Client: The target is RNA polymerase subunit sigma-54 from the Bacteroidota/Chlorobiota group: MSRLRLLVFLLVSLLWLQEAPAQPAGRTLGVGGQVGAPAGVTFKLYRPGTSPLPGYRPDALSVLASWDLGDAFHLHAHLVRERPIPDSPLNYYLGPGAVLGIEGDGLGLGVGGLFGVNFFRERFEVFLELAPRLNLLPATRGHLDAGVGLRYYL

The starting design is a 69-residue minibinder: DDEVEEDIRTLITIAISVIVKNADDDDGDEDEDEETFKKVMVIIRRLAPPVIGEDIVNWLFDFFDDADN

The two are predicted to dock like this:
Amino acid sequence: MSRLRLLVFLLVSLLWLQEAPAQPAGRTLGVGGQVGAPAGVTFKLYRPGTSPLPGYRPDALSVLASWDLGDAFHLHAHLVRERPIPDSPLNYYLGPGAVLGIEGDGLGLGVGGLFGVNFFRERFEVFLELAPRLNLLPATRGHLDAGVGLRYYL
Amino acid sequence: DDEVEEDIRTLITIAISVIVKNADDDDGDEDEDEETFKKVMVIIRRLAPPVIGEDIVNWLFDFFDDADN
């Protein structure tokens, strides 16, 4: 029996933040889910604020809260730029980011990138993502994440 | 332009492959997984500079080059 219901309460708390203030013009926050390696809940915000990286001006912040059935929770965050694919209804995006893992008795930390392809239809986004990362703790190791999913833009 | 689209198709194919391997409970060959990771990094190193800038690419790949040592 999974304890995922407690994790869902944390994700619902994030929804409170989205509904409490009057949202600015241009509803640019997508909420959704992905399946793959890993599966989880995703957020994408098309309102890039000040970047912590000097000179870098991202188009969106992409967040993924993911877990496997075993015991690991990971929070992924990437600052991506998005471009149209020529002669196509698809776009692609990529950018750097980090992954923080929270496991029963330890922390994981990784840095990496995100590559994605998406398609918008009304408020829905269908996406496919590939995210290479370098896990820095406990030992340095490369890893590939990938998933497919949907986001709904509020 | 044609190179960008070909790189995008390759990354899509790799993403689907990773997802399918995970769904099949295939634990994969470690050598094959490392080879796939390196292939992805080569493609991203080629694709990314016009999109996110050379400084960000260099910063990111400094981590990856240091880790391989």
């Amino acid at each position: 029996m999974s304890r995922l219901r407690l994790l869902v309460f944390l994700l619902v708390s994030l929804l409170w933040l989205q509904e409490a203030p009057a949202q600015p013009a241009g509803r640019t926050l997508g909420v959704g889910g992905q399946v793959g390696a890993p599966a989880g809940v995703t957020f994408k915000l098309y309102r890039p604020g000040t970047s912590p990286l000097p000179g870098y001006r991202p188009d969106a912040l992409s967040v993924l809260a993911s877990w496997d059935l075993g015991d690991a929770f990971h929070l992924h965050a990437h600052l991506v730029r998005e471009r149209p694919i020529p002669d196509s209804p698809l776009n692609y995006y990529l950018g750097p980011g980090a992954v923080l893992g929270i496991e029963g008795d330890g922390l994981g930390l990784g840095v990496g990138g995100l590559f994605g392809v998406n398609f918008f239809r009304e408020r829905f986004e269908v996406f496919l993502e590939l995210a290479p990362r370098l896990n820095l703790l406990p030992a340095t190791r490369g890893h590939l994440d990938a998933g497919v999913g949907l986001r709904y833009y509020l | 332009d044609d190179e960008v689209e070909e790189d995008i198709r390759t990354l899509i194919t790799i993403a689907i492959s990773v997802i399918v391997k995970n769904a099949d409970d295939d634990d994969g060959d470690e050598d094959e997984d490392e080879e796939t990771f390196k292939k992805v990094m080569v493609i991203i190193r080629r694709l990314a500079p016009p999109v996110i800038g050379e400084d960000i690419v260099n910063w990111l790949f400094d981590f990856f080059d240091d880790a391989d040592n």

Where do they meet?

Consultant: The binder's three helices lie against a largely hydrophobic surface of target strands and nearby loops. Helix 1 covers target F115, L128 and L130, helix 2 runs from target L144 and P132 to L94, and helix 3 reaches target V111 and L134. All structures and binding effects here are computed, not measured. Each mutant is compared with the parent sequence, meaning the best binder so far.

Client: How does D68S compare with the parent sequence in affinity?

Consultant: It is predicted to outperform it. Binder D68, in helix 3, has no steady contact, whereas serine packs against target L134. Removing a charge beside that leucine may help, although a few contacts elsewhere are lost. D68S is carried forward.

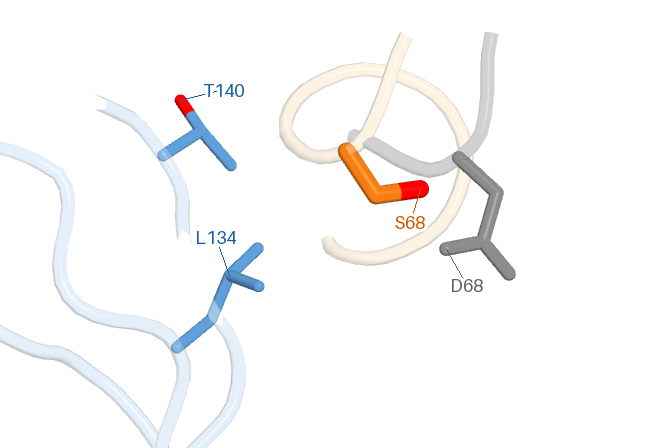
D68S near target L134 and T140, with the old side chain gray, the new one orange and target residues blue. Here and below, any dashes link polar atoms that lie close in one sampled model; the text goes by what most predictions agree on, which may be fewer bonds.

Client: Does V40L make the association less stable?

Consultant: Yes, much less stable in the prediction. Either side chain at this helix 2 position touches target L130, P132 and L144, but nearby binder T36 loses target L144 and binder F37 loses target R133. Leucine may be too large, nudging its neighbors away.

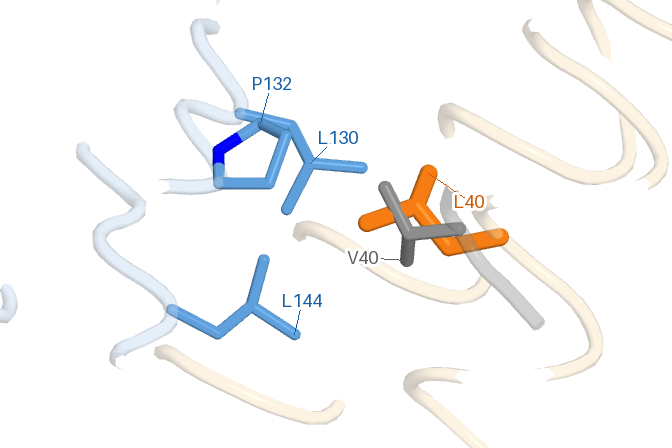
V40L with target L130, P132 and L144.

Client: Does I44V with S68D compromise binding?

Consultant: Yes, it is predicted to. Shortening binder I44 in helix 2 removes its contact with target P132, and restoring aspartate at 68 gives up target L134. Since that reversal undoes an earlier gain, valine's own cost is unclear.

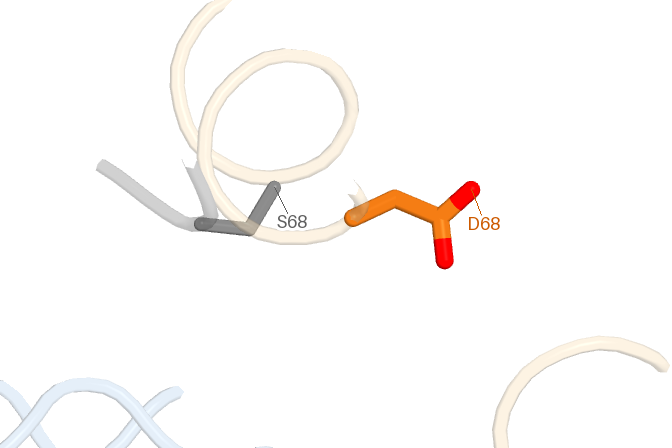
S68D, with the old binder laid onto the new pose and no target residue close enough to draw.

Client: Is the A48S mutant a stronger binder?

Consultant: No, the predictions are about equivalent. Alanine and serine both just graze target L94 from helix 2, so the added hydroxyl seems to matter little, even though binder I52 loses that leucine. The parent sequence stays.

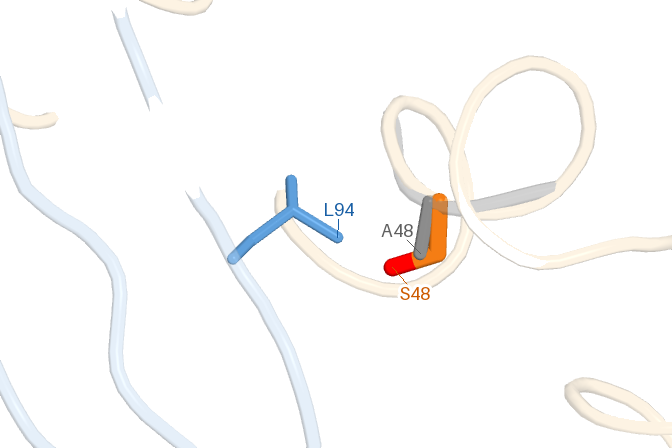
A48S beside target L94.

Client: How does the mutant with L11A, A15E and F64W compare?

Consultant: Its predicted affinity falls far short. In helix 1, alanine at 11 keeps target F115 but loses L130. Glutamate at 15 hydrogen-bonds to the backbone of target E129 and G147, yet also loses L130, as does binder I14. Tryptophan at 64, in helix 3, trades target V111 and G112 for R133 and L134. Uncovering target L130 is a plausible cost, but no single mutation can be blamed.

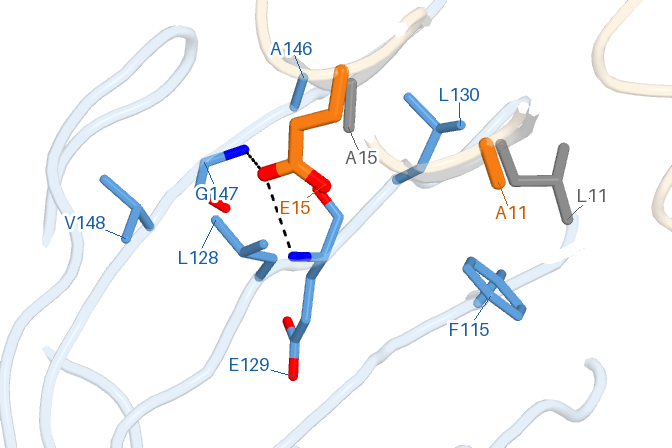
A15E and L11A with target F115, L128, E129, L130 and G147.

Client: Does E30K destabilize the association?

Consultant: No, computed stability is about the same. Binder E30, in helix 2, forms a salt bridge with target R141, while lysine finds no steady partner. The bridge appears dispensable, perhaps because water competes for those charges. The mutation is not kept.

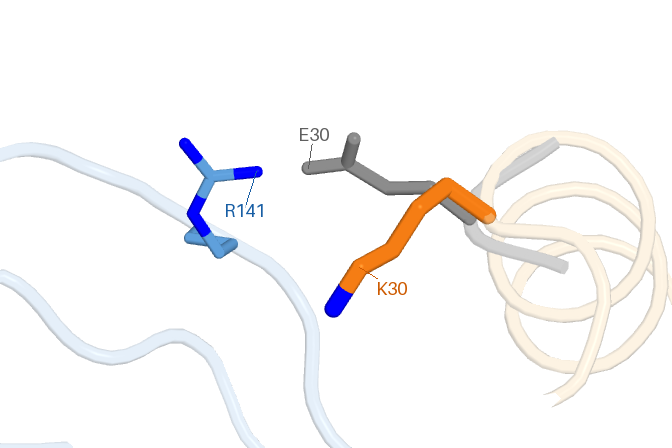
E30K near target R141.

Client: Does V40A compromise binding?

Consultant: No, it is predicted to match the parent sequence, which stays. Alanine keeps target L144 but no longer reaches L130 or P132. Together with V40L, this suggests that the position tolerates a gap much better than extra bulk.

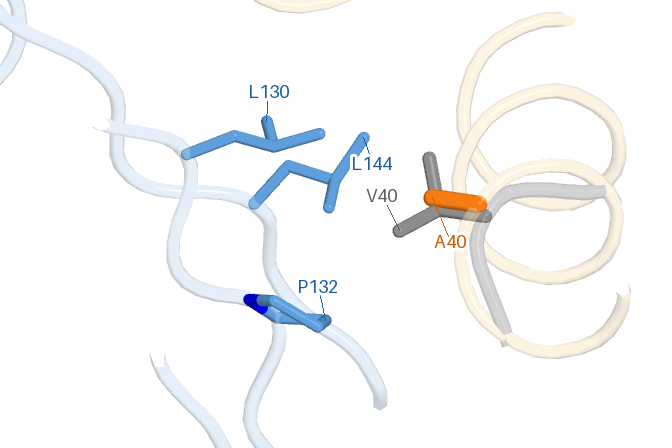
V40A with target L130, P132 and L144.

Client: Is the mutant with A15F and V18N stronger?

Consultant: No, it is predicted to be far weaker. Phenylalanine keeps alanine's contacts with target L128 and L130 and adds E129, A146 and G147. Asparagine barely reaches target L144 and A146, where valine packs. Binder I12, I14 and I19 all lose contacts, so the ring may prop helix 1 away, though the polar asparagine could also be responsible.

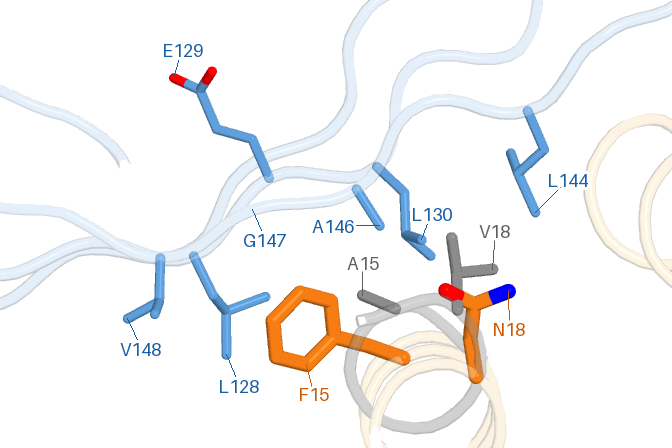
A15F and V18N with target L128, L130, L144 and A146.

Client: How does I56L with A67L compare in affinity?

Consultant: The pair is predicted to beat the parent sequence. Both sit in helix 3, and binder residue 56 packs on target Y56 before and after. Alanine at 67 only brushes the target, whereas leucine packs on target L136 and makes a backbone hydrogen bond to T140. Better anchoring of the helix end is a reasonable inference, although neither mutation is isolated. Both are carried forward.

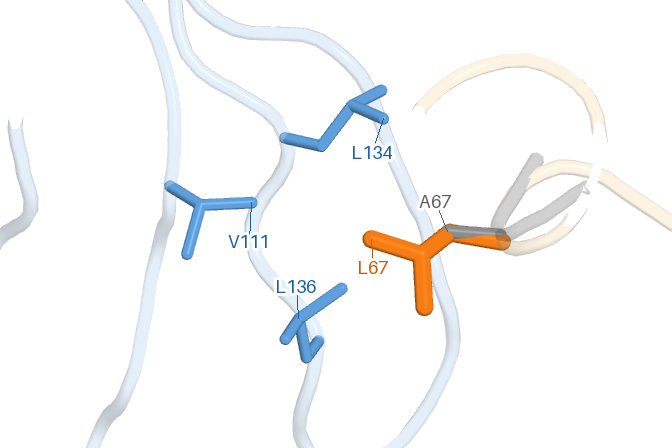
A67L with target V111, L134 and L136.

Client: Does I12V with I44L make the association less stable?

Consultant: No, predicted stability barely changes. Valine at 12, in helix 1, keeps target L128 but loses V117, while leucine at 44 preserves isoleucine's contact with target P132. These hydrophobic swaps seem tolerated together, but neither is kept.

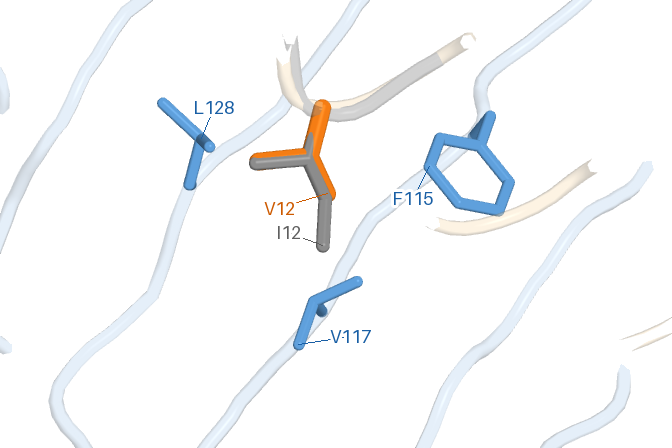
I12V with target F115, V117 and L128.

Client: Do D1S, P50V and I52M together compromise binding?

Consultant: No, they match the parent sequence in the prediction. Binder residue 1 makes no steady contact either way. In helix 2, valine at 50 lacks proline's backbone hydrogen bond to target R83 and only grazes Y92. Methionine at 52 keeps target Y56 and L94 but loses R81, and binder V51 stops packing on both arginines. This edge appears adaptable, though the parent sequence stays.

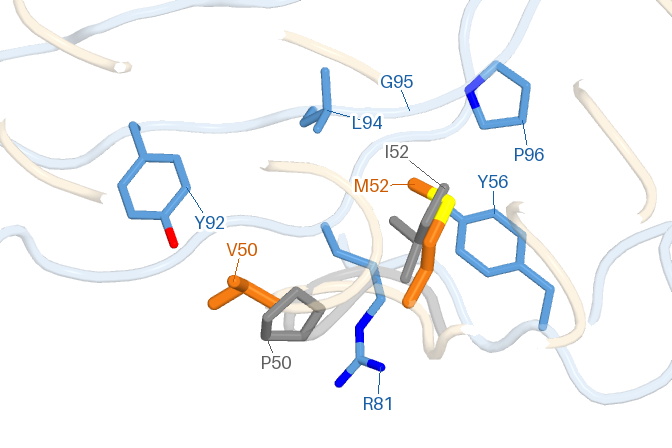
I52M and P50V with target Y56, R81, Y92 and L94.

Client: Is the mutant with A15W, F37M and I52L stronger?

Consultant: No, it is predicted to be weaker. Tryptophan adds contacts and hydrogen bonds to the target backbone, but binder I12, V18 and I19 each lose a partner. Binder F37 spreads over target P132, R133, L134, G142, H143 and L144, of which methionine keeps only P132 and L144. Leucine at 52 retains the old contacts and adds target G95. Crowding at 15 or losing the broad ring at 37 could explain the decline.

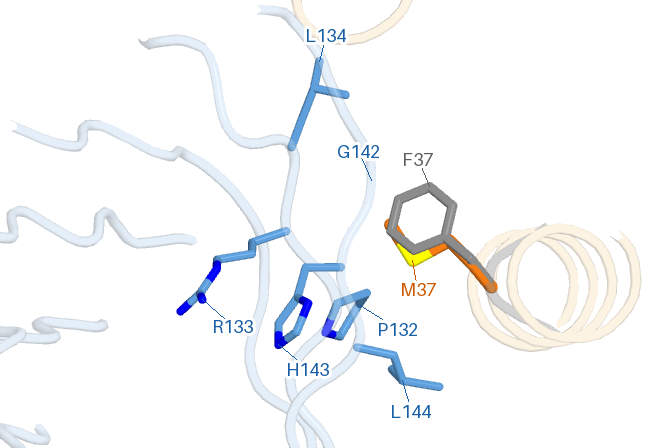
F37M with target P132, R133, L134, G142, H143 and L144.

Client: How does the combination of E5T, A15K and V51F compare?

Consultant: It falls far short in predicted binding, and no reliable pose emerges. In the parent sequence, binder E5 in helix 1 grazes target P86, and binder A15 sits on target L128 and L130. Binder V51 packs against target R81, R83, Y92 and L94, with a backbone hydrogen bond to R81. Larger residues at 15 and 51 may not fit, but there are no dependable new contacts to judge by.

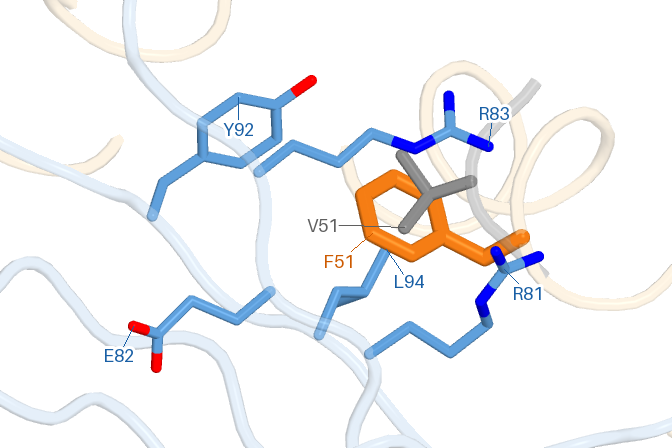
V51F with target R81, R83, Y92 and L94.

Client: Does A15Q alone make the association less stable?

Consultant: Yes, it is computed to be less stable. Glutamine keeps target L128 and L130 and hydrogen-bonds to the backbone of E129 and G147. However, binder I12, I14 and V18 lose target L128, L130 and L144, respectively. This isolates position 15 and fits the other mutants there: alanine probably lets the whole helix lie close, which outweighs new hydrogen bonds.

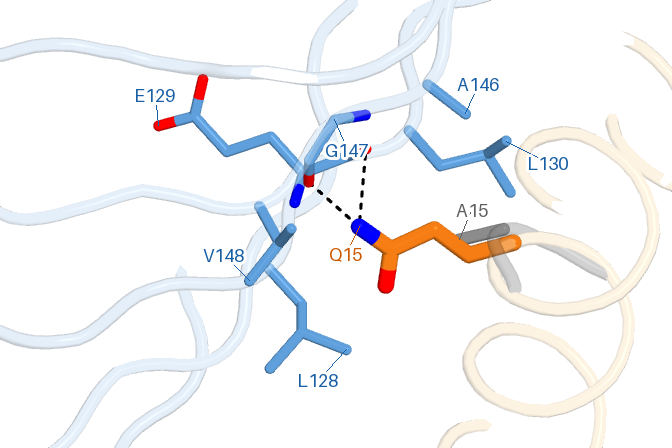
A15Q with target L128, E129, L130 and G147.

Client: Do I14F, F37I and L67S compromise binding?

Consultant: Yes, severely in the prediction. Phenylalanine at 14 barely meets target L130, where isoleucine packs. Isoleucine at 37 keeps target G142, H143 and L144 but loses P132, R133 and L134. Serine at 67 gives up target L136 and T140. Binder E32 gains a hydrogen bond to target H143, apparently too little to offset thinner packing in every helix. The individual costs cannot be separated.

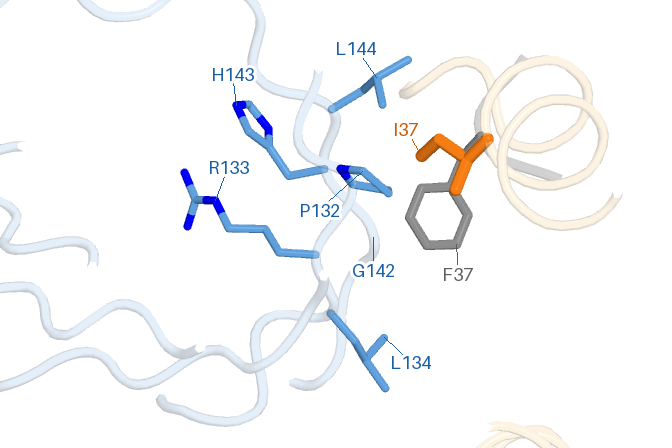
F37I with target P132, R133, L134, G142, H143 and L144.

Client: Is the mutant with L11V and L60M stronger?

Consultant: No, it is modelled as weaker. Binder residue 11 still touches target F115 and L130, and residue 60, in helix 3, still touches target P96. Binder L47 loses target Y92 and L94, which hints at a shift in packing, but the mutated residues' own contacts do not explain the result.

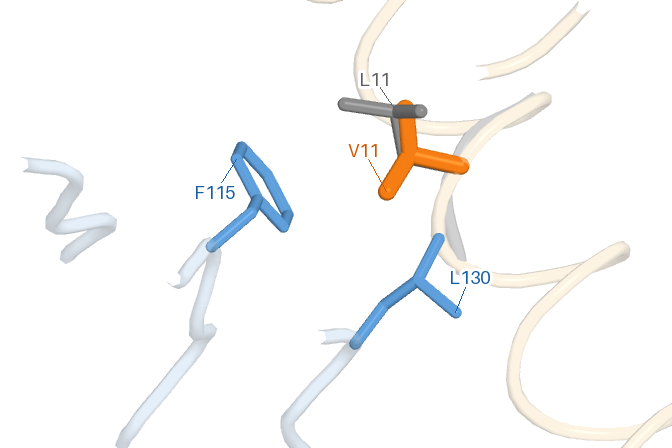
L11V with target F115 and L130.

Client: How does the mutant with D24N, D31E and D33R compare?

Consultant: It is predicted to outperform the parent sequence, and all three mutations are kept. Binder residues 24, in helix 1, and 31, in helix 2, have no steady contact before or after. Aspartate at 33 has none either, and arginine there lies near target R141, normally an unfavorable pairing. The contacts do not explain the gain. Replacing aspartates might steady the helices or ease repulsion within this acidic stretch.

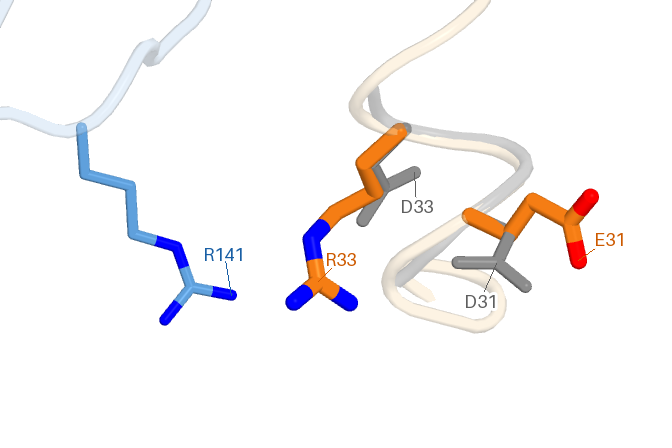
D33R and D31E with target R141.

Client: Which design is best overall?

Consultant: The one carrying D24N, D31E, D33R, I56L, A67L and D68S. It has a confidently modelled interface and is predicted to bind far better than the start, although binder S68 no longer shows a steady contact.

Its sequence is: DDEVEEDIRTLITIAISVIVKNANDDDGDEEEREETFKKVMVIIRRLAPPVIGEDLVNWLFDFFDDLSN

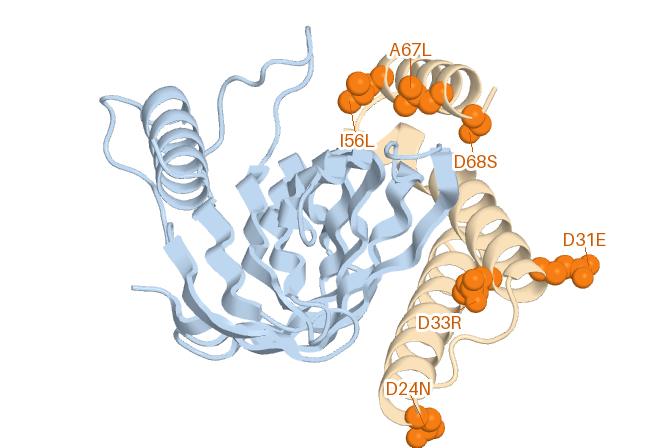
The whole final complex, with the target pale blue, the binder pale orange and side chains that differ from the start as orange spheres.

Client: What does this target want from a binder?

Consultant: The predictions favor close hydrophobic packing. In helix 1, that means aliphatic side chains at binder 8, 11, 12, 14, 18 and 19, covering target F115, L128, L130 and A146, with a small alanine at 15. In helix 2, they favor phenylalanine at 37 across target P132 to L134 and G142 to L144, valine or alanine at 40, and isoleucine or leucine at 44. Binder L47 and V51 cover target Y92 and L94. Helix 3 contributes F64 against target V111 and L134, and L67 against target L136, with serine preferred to aspartate at 68. Several of these preferences rest on combined mutations or on contacts alone.

The clearest things to avoid are added bulk at binder 15 and 40, and polar contacts gained at the expense of neighboring packing. The salt bridge to target R141 is predicted to be optional.